A surface that mixes exposed hydrocarbon with charged side chains poses a double problem: a binder must cover the nonpolar parts without stranding the charges. The site considered here, on a cyclase from Oceanospirillum, is such a surface, formed mainly by helices and neighbouring strands. The binder is a nanobody, numbered sequentially along its chain rather than by an antibody convention. All structures and binding effects described here are inferred by computation, not observed.

Target sequence: MAMFVVNHKVNDFSTWKLVYDAHQATRNKFGIHDHFVIQSENDPNDVTIIGEGTEQHLRAFLASDELLNAMHSAGVIGEPKVIVGEDCL

Starting nanobody: QVQLQESGGGLVQPGGSLRLSCAASGLSRTPRELSWYRQAPGKERELVATTNVFFVYTQYADSVKGRFTISRDNAKNTVSLQMNSLKPEDTAVYYCNLGGYRDGEEYEYWGQGTQVTVSS

In silico complex, binder last:
Amino acid sequence: MAMFVVNHKVNDFSTWKLVYDAHQATRNKFGIHDHFVIQSENDPNDVTIIGEGTEQHLRAFLASDELLNAMHSAGVIGEPKVIVGEDCL
Amino acid sequence: QVQLQESGGGLVQPGGSLRLSCAASGLSRTPRELSWYRQAPGKERELVATTNVFFVYTQYADSVKGRFTISRDNAKNTVSLQMNSLKPEDTAVYYCNLGGYRDGEEYEYWGQGTQVTVSS
């Protein structure tokens, strides 16, 4: 199991969140489990998602047409940043 | 008619550098992931580096971390691998791979490979 952090901007958080929540079944199918969804204090449309999955599952999910289509529908702007690693606590 | 053309392989001394490049043509589907694999004689093919075309997400094999850098140019449909501080154990045929997933099925394309030899 690895931890992941995804950061991206969105056009509108409320619209994005509806699509994100509707996509939960697809995330579960890929073995991806979110723990936190965070809005930046300085920009409510700067969104960070933290969760876990295996590196293999995350790689397959990030390379799926399903995720790309969902992110476009949700109004994600630019290229999302992803960090994958271990929990060192 | 998808064609992948690797270039930049060759013979180099230990500690040297090479830059591999892969250009794709004939794509009817935008790849989601760009990767370099390698296969040394008598060994299985292994992932060296991978990068996503949409997400800022890059992975490296432990054996190459800090020495190799993958990069992409989406406008030119190219992926490159900068290989620094080369070691004899990096000797292999290096393959370009483009791929993704659609409707639960993996799709991918492979290049023909380019030889990298690190030797005194």

Initially, the nanobody's CDR2 lies across the target's L62, M71 and P80, while CDR1 and CDR3 meet the stretch from target R59 to L68. Each candidate is compared with the baseline, the best design so far.

With F55P, in CDR2, predicted binding falls far below the baseline. The phenylalanine rests among the target's L62, L67, M71, P80 and V82, whereas the proline candidate has no reliable pose. Proline probably cannot fill this hydrophobic hollow, and it also constrains the backbone.

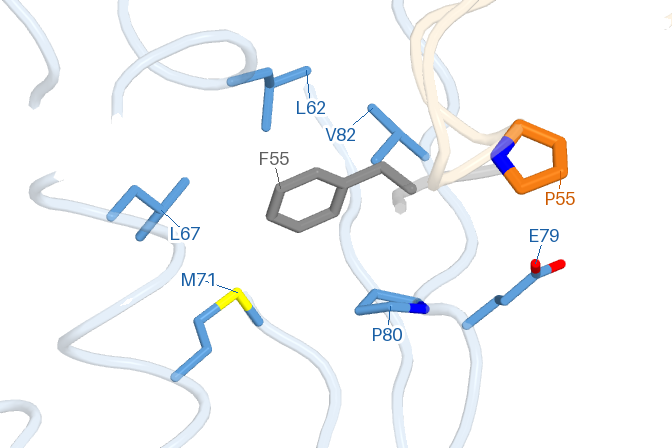
F55P laid onto the earlier pose, with the old side chain gray, the new one orange, and target residues including L62, M71 and V82 blue. Dashes in these pictures mark polar contacts in a single prediction; the text goes by what most predictions agree on, which may be fewer bonds.

E33D, in CDR1, is a large predicted loss. The glutamate forms a salt bridge with target R59 and touches A63. Aspartate keeps the charge with less reach, which may matter in this setting, but no dependable pose emerges to show why.

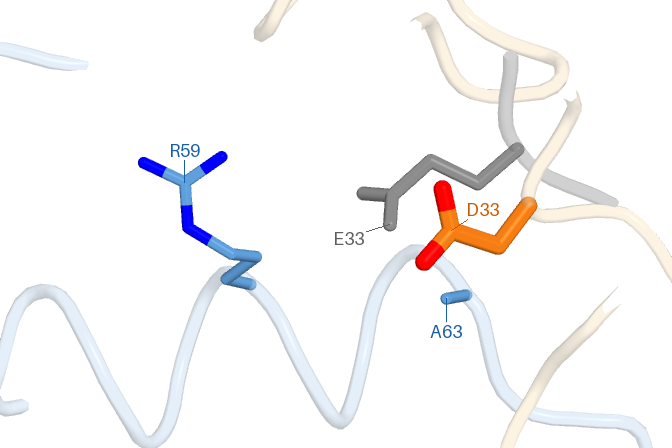
E33D beside target R59 and A63.

The N52F candidate is predicted to be a better binder and becomes the baseline. In CDR2, a hydrogen bond to the backbone of target L62 gives way to a ring lying against R59, L62 and A63. Covering this part of the helix apparently outweighs both that bond and some packing lost by the binder's E33 and F54.

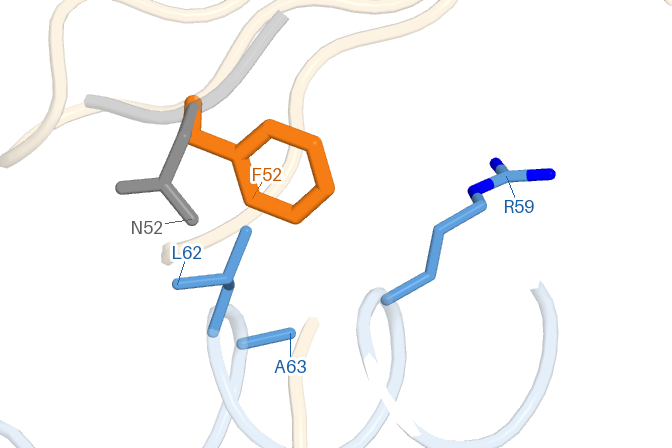
N52F beside target R59, L62 and A63.

For F52Y, the predicted strength of binding persists. Tyrosine keeps the contact with target L62 and hydrogen-bonds to R59 but no longer packs against A63, while binder Q59 gains a hydrogen bond to target E55. The exchange seems about even, and F52 stays.

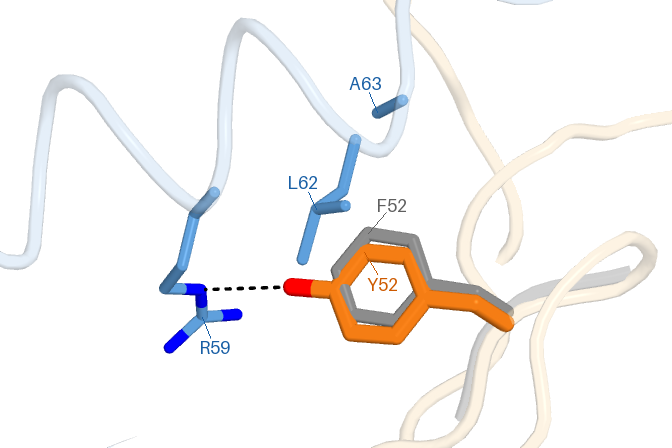
F52Y with target R59, L62 and A63.

With Y101V, in CDR3, the modelled complex seems more tightly bound, and the change is kept. Valine preserves the backbone hydrogen bonds to target A63 and D65 and the packing on A60, A63 and S64, and adds F30. A compact, branched group evidently fits here better than a long ring. Binder Q59 again bonds to target E55.

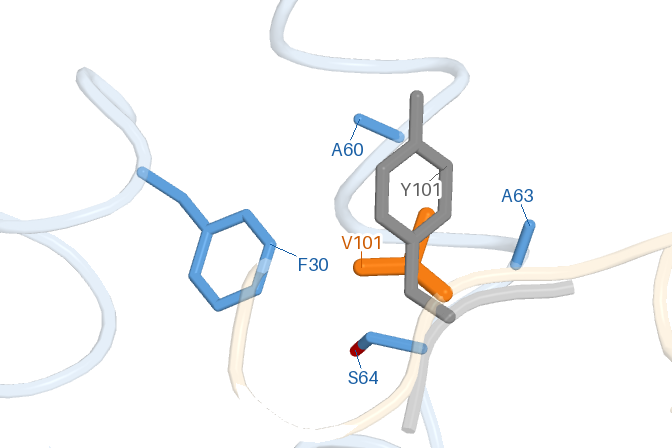
Y101V among target F30, A60, A63 and S64.

For F52W+Q59S+V101S, the computed verdict is a large loss. Tryptophan retains target R59 and L62 but loses A63, binder S59 gives up the bond to target E55, and S101 only grazes A63 and D65. The damage cannot be assigned to any one change.

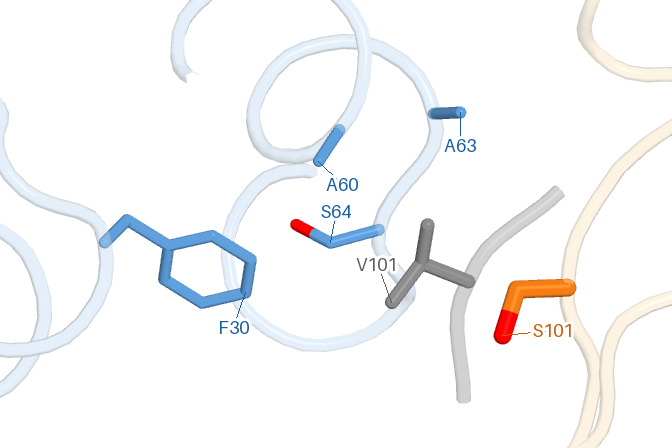
V101S near target F30, A60, A63 and S64.

With V101G, binding is expected to decrease. Only the backbone hydrogen bond to target A63 survives, and the bond to D65 goes along with all the packing. The valine side chain probably both covers the nonpolar patch and steadies the loop.

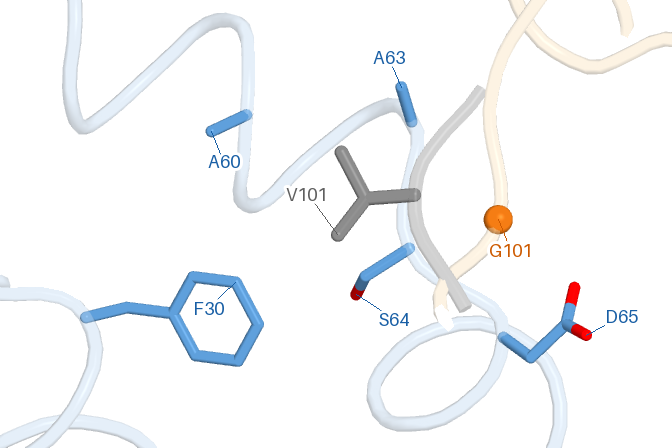
V101G with target F30, A60, A63, S64 and D65.

Y57S+V101L+R102F is a severe predicted loss. Together the changes remove a CDR2 ring from target L62, V82 and V84, enlarge the group facing F30, and take away R102's salt bridge with D65. The candidate has no credible pose, and the effects cannot be separated.

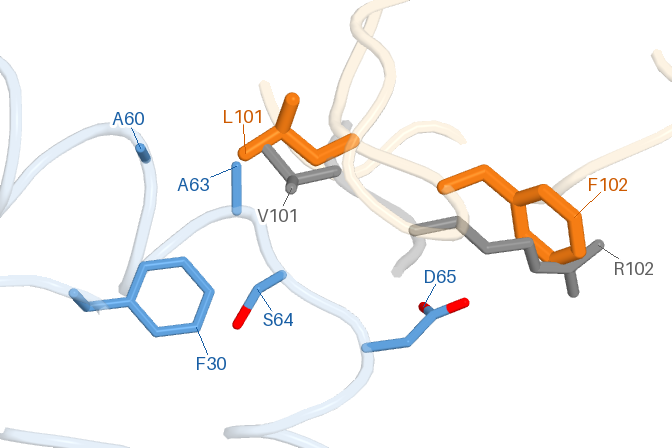
V101L and R102F near target F30, A63 and D65.

The V56T+Y57F+D103S candidate is predicted to be a far worse binder. Threonine keeps the backbone bonds to target P80 and V82 and adds a hydrogen bond to E79. F57 covers the same residues as tyrosine, and S103, like the aspartate, only brushes target E66. These contacts do not explain the drop.

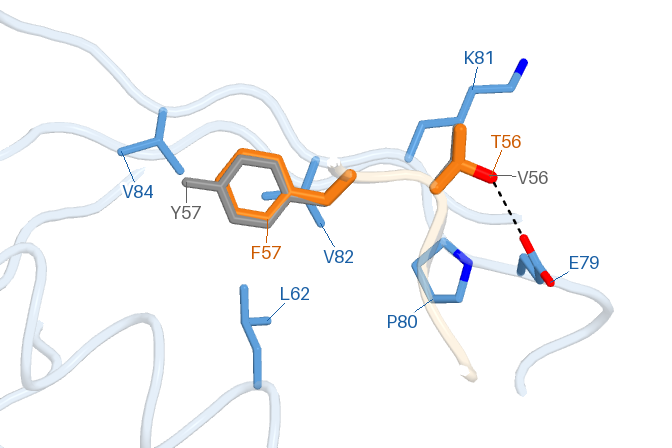
V56T and Y57F beside target L62, V84 and the stretch from E79 to V82.

For F54H, in CDR2, the predicted strength of binding grows, and histidine enters the baseline. Both rings lie against target L68, so the contacts offer no explanation. A smaller, more polar ring may suit a position that is only partly covered.

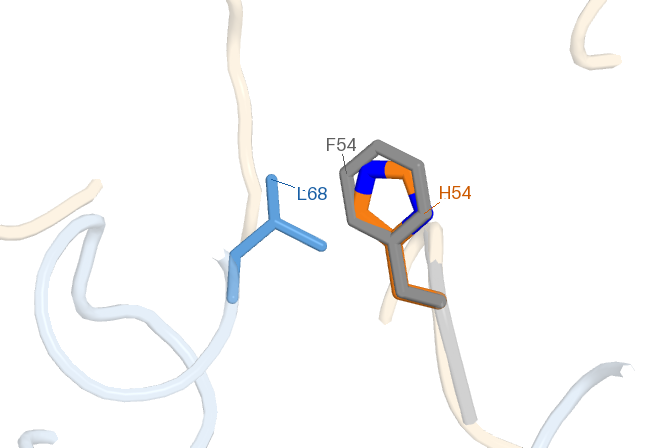
F54H against target L68.

With D103S alone, the modelled complex seems more loosely bound. This CDR3 aspartate has no lasting contact with the target, and serine merely skims E66. The cause may lie in the loop's shape or charge.

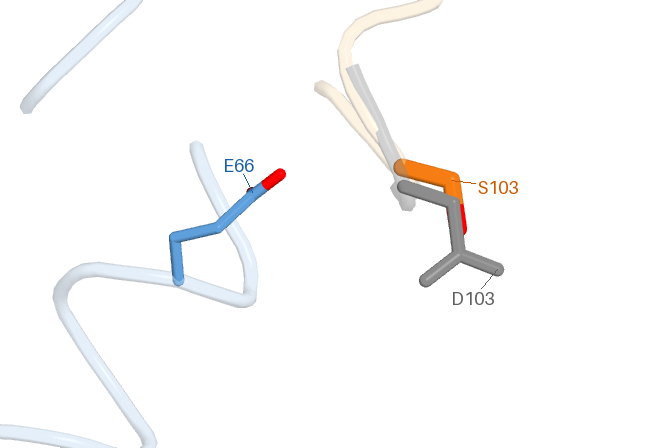
D103S near target E66.

For R32S+E33D+Y57H, the computed verdict is a loss. Serine gives up the salt bridge to target D65 and the contact with L68, and histidine loses L62. The binder's S35 gains a hydrogen bond to target R59, while its Q59 loses target E55. Here D33 does pair with target R59, so aspartate is not inherently too short for that bridge.

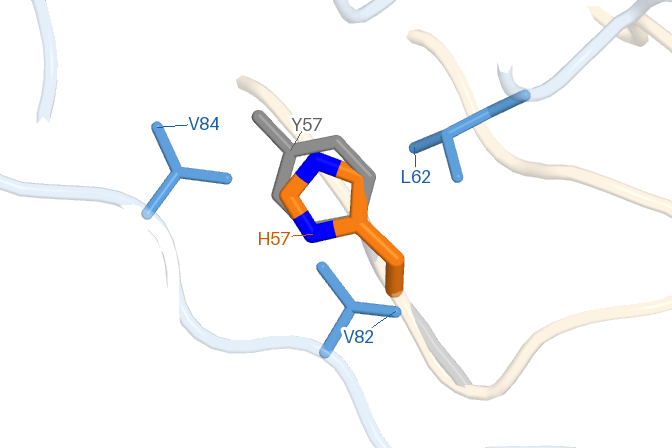
Y57H with target L62, V82 and V84.

With V56F, binding is expected to decrease. The backbone bonds to target P80 and V82 remain, and the ring touches E79 as well as K81. Extra contact is no benefit here, perhaps because an aromatic group sits poorly beside charged side chains at a strand edge.

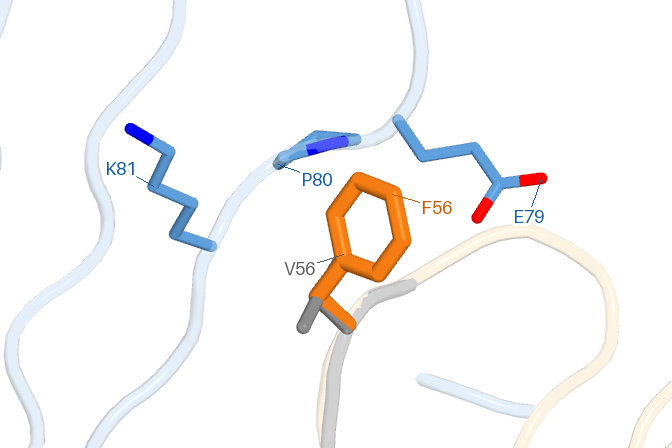
V56F beside target E79, P80 and K81.

V53S+G99F+D103S is a predicted gain, and all three changes are carried forward. In CDR3, F99 lies against target R59 and A63, where glycine made no lasting contact, while the serines only graze E79 and E66. Binder R29 gains a salt bridge to target D65 and E33 packs on target R59, although V101's packing on A63 and the bond to E55 are lost. The new ring is a plausible cause, particularly as D103S alone is unfavorable, but no candidate isolates it.

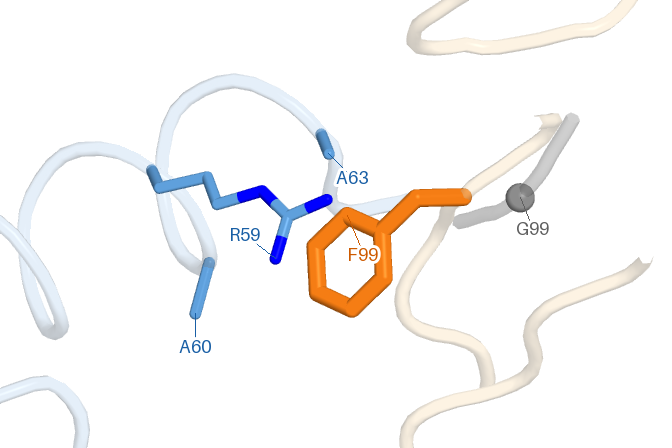
G99F beside target R59, A60 and A63.

The R32Y+F52A+H54Y candidate is predicted to be a worse binder. Y32 spreads over target A63, S64, D65 and L68 but cannot form a salt bridge, and Y54 keeps L68. A52 makes no sustained contact, and binder Y57 loses target L62.

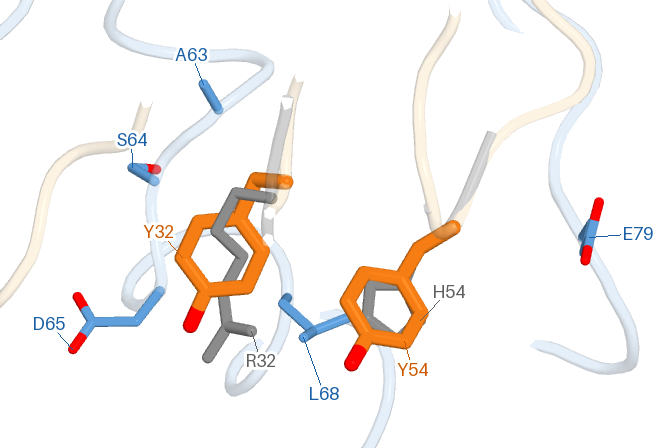
R32Y and H54Y near target A63, D65 and L68.

For F52A alone, the predicted strength of binding shrinks. Packing on target L62 and A63 disappears, and binder Y57 again loses L62. The ring at 52 therefore seems both to cover the helix and to support its neighbour.

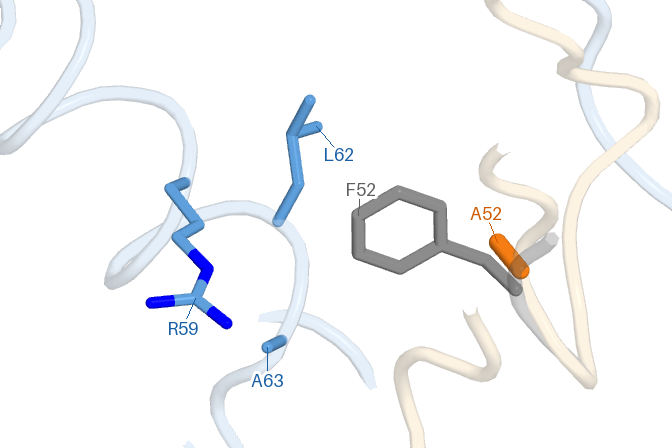
F52A with target R59, L62 and A63.

With V56I, the modelled complex seems about as tightly bound, and valine stays. Isoleucine preserves the backbone bonds and the contact with target K81, and also reaches E79. A slightly larger aliphatic group appears tolerated without advantage.

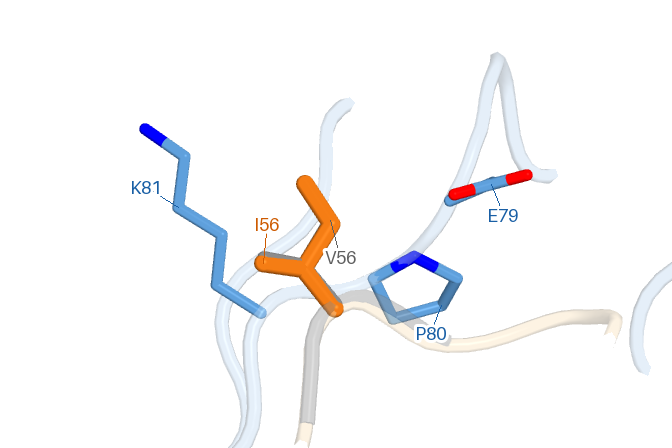
V56I beside target E79, P80 and K81.

The best design carries N52F+V53S+F54H+G99F+Y101V+D103S. It has a confidently modelled interface and is predicted to bind far better than the starting nanobody.

Final nanobody: QVQLQESGGGLVQPGGSLRLSCAASGLSRTPRELSWYRQAPGKERELVATTFSHFVYTQYADSVKGRFTISRDNAKNTVSLQMNSLKPEDTAVYYCNLFGVRSGEEYEYWGQGTQVTVSS

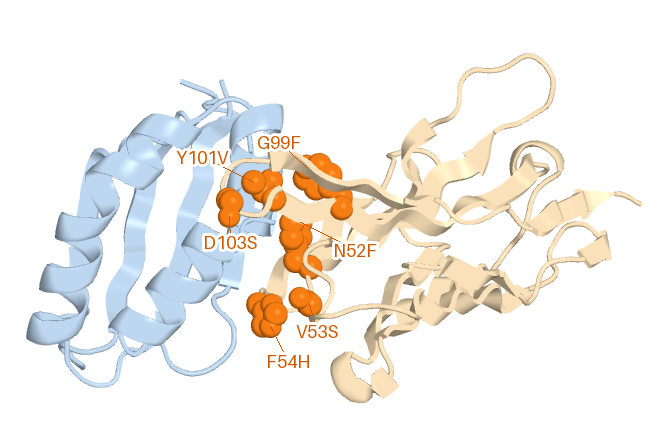
The final complex, with the target pale blue, the binder pale orange, and side chains that differ from the start as orange spheres.

For this target, the predictions favor a hydrophobic centre bordered by complementary charges. The binder's F55 fills the hollow around target L62 and M71, Y57 covers V82 and V84, and an aromatic ring at 52 lies on the helix at L62, with F99 nearby on R59 and A63. Compact, branched side chains suit the positions that hydrogen-bond through their backbone: valine or isoleucine at 56, and valine at 101, which also reaches target F30. Histidine is preferred to phenylalanine at 54. Around this centre, the binder's R29 and R32 pair with target D65, its E33 and E108 with target R59, and its framework R72 with target E79, although most of these pairs are not tested singly.

The predictions disfavor proline at 55, alanine at 52, glycine or tyrosine at 101, and phenylalanine at 56, and they give reason for caution in shortening E33. More contact is not enough in itself, as the side chain must also suit the size and polarity of the patch it faces.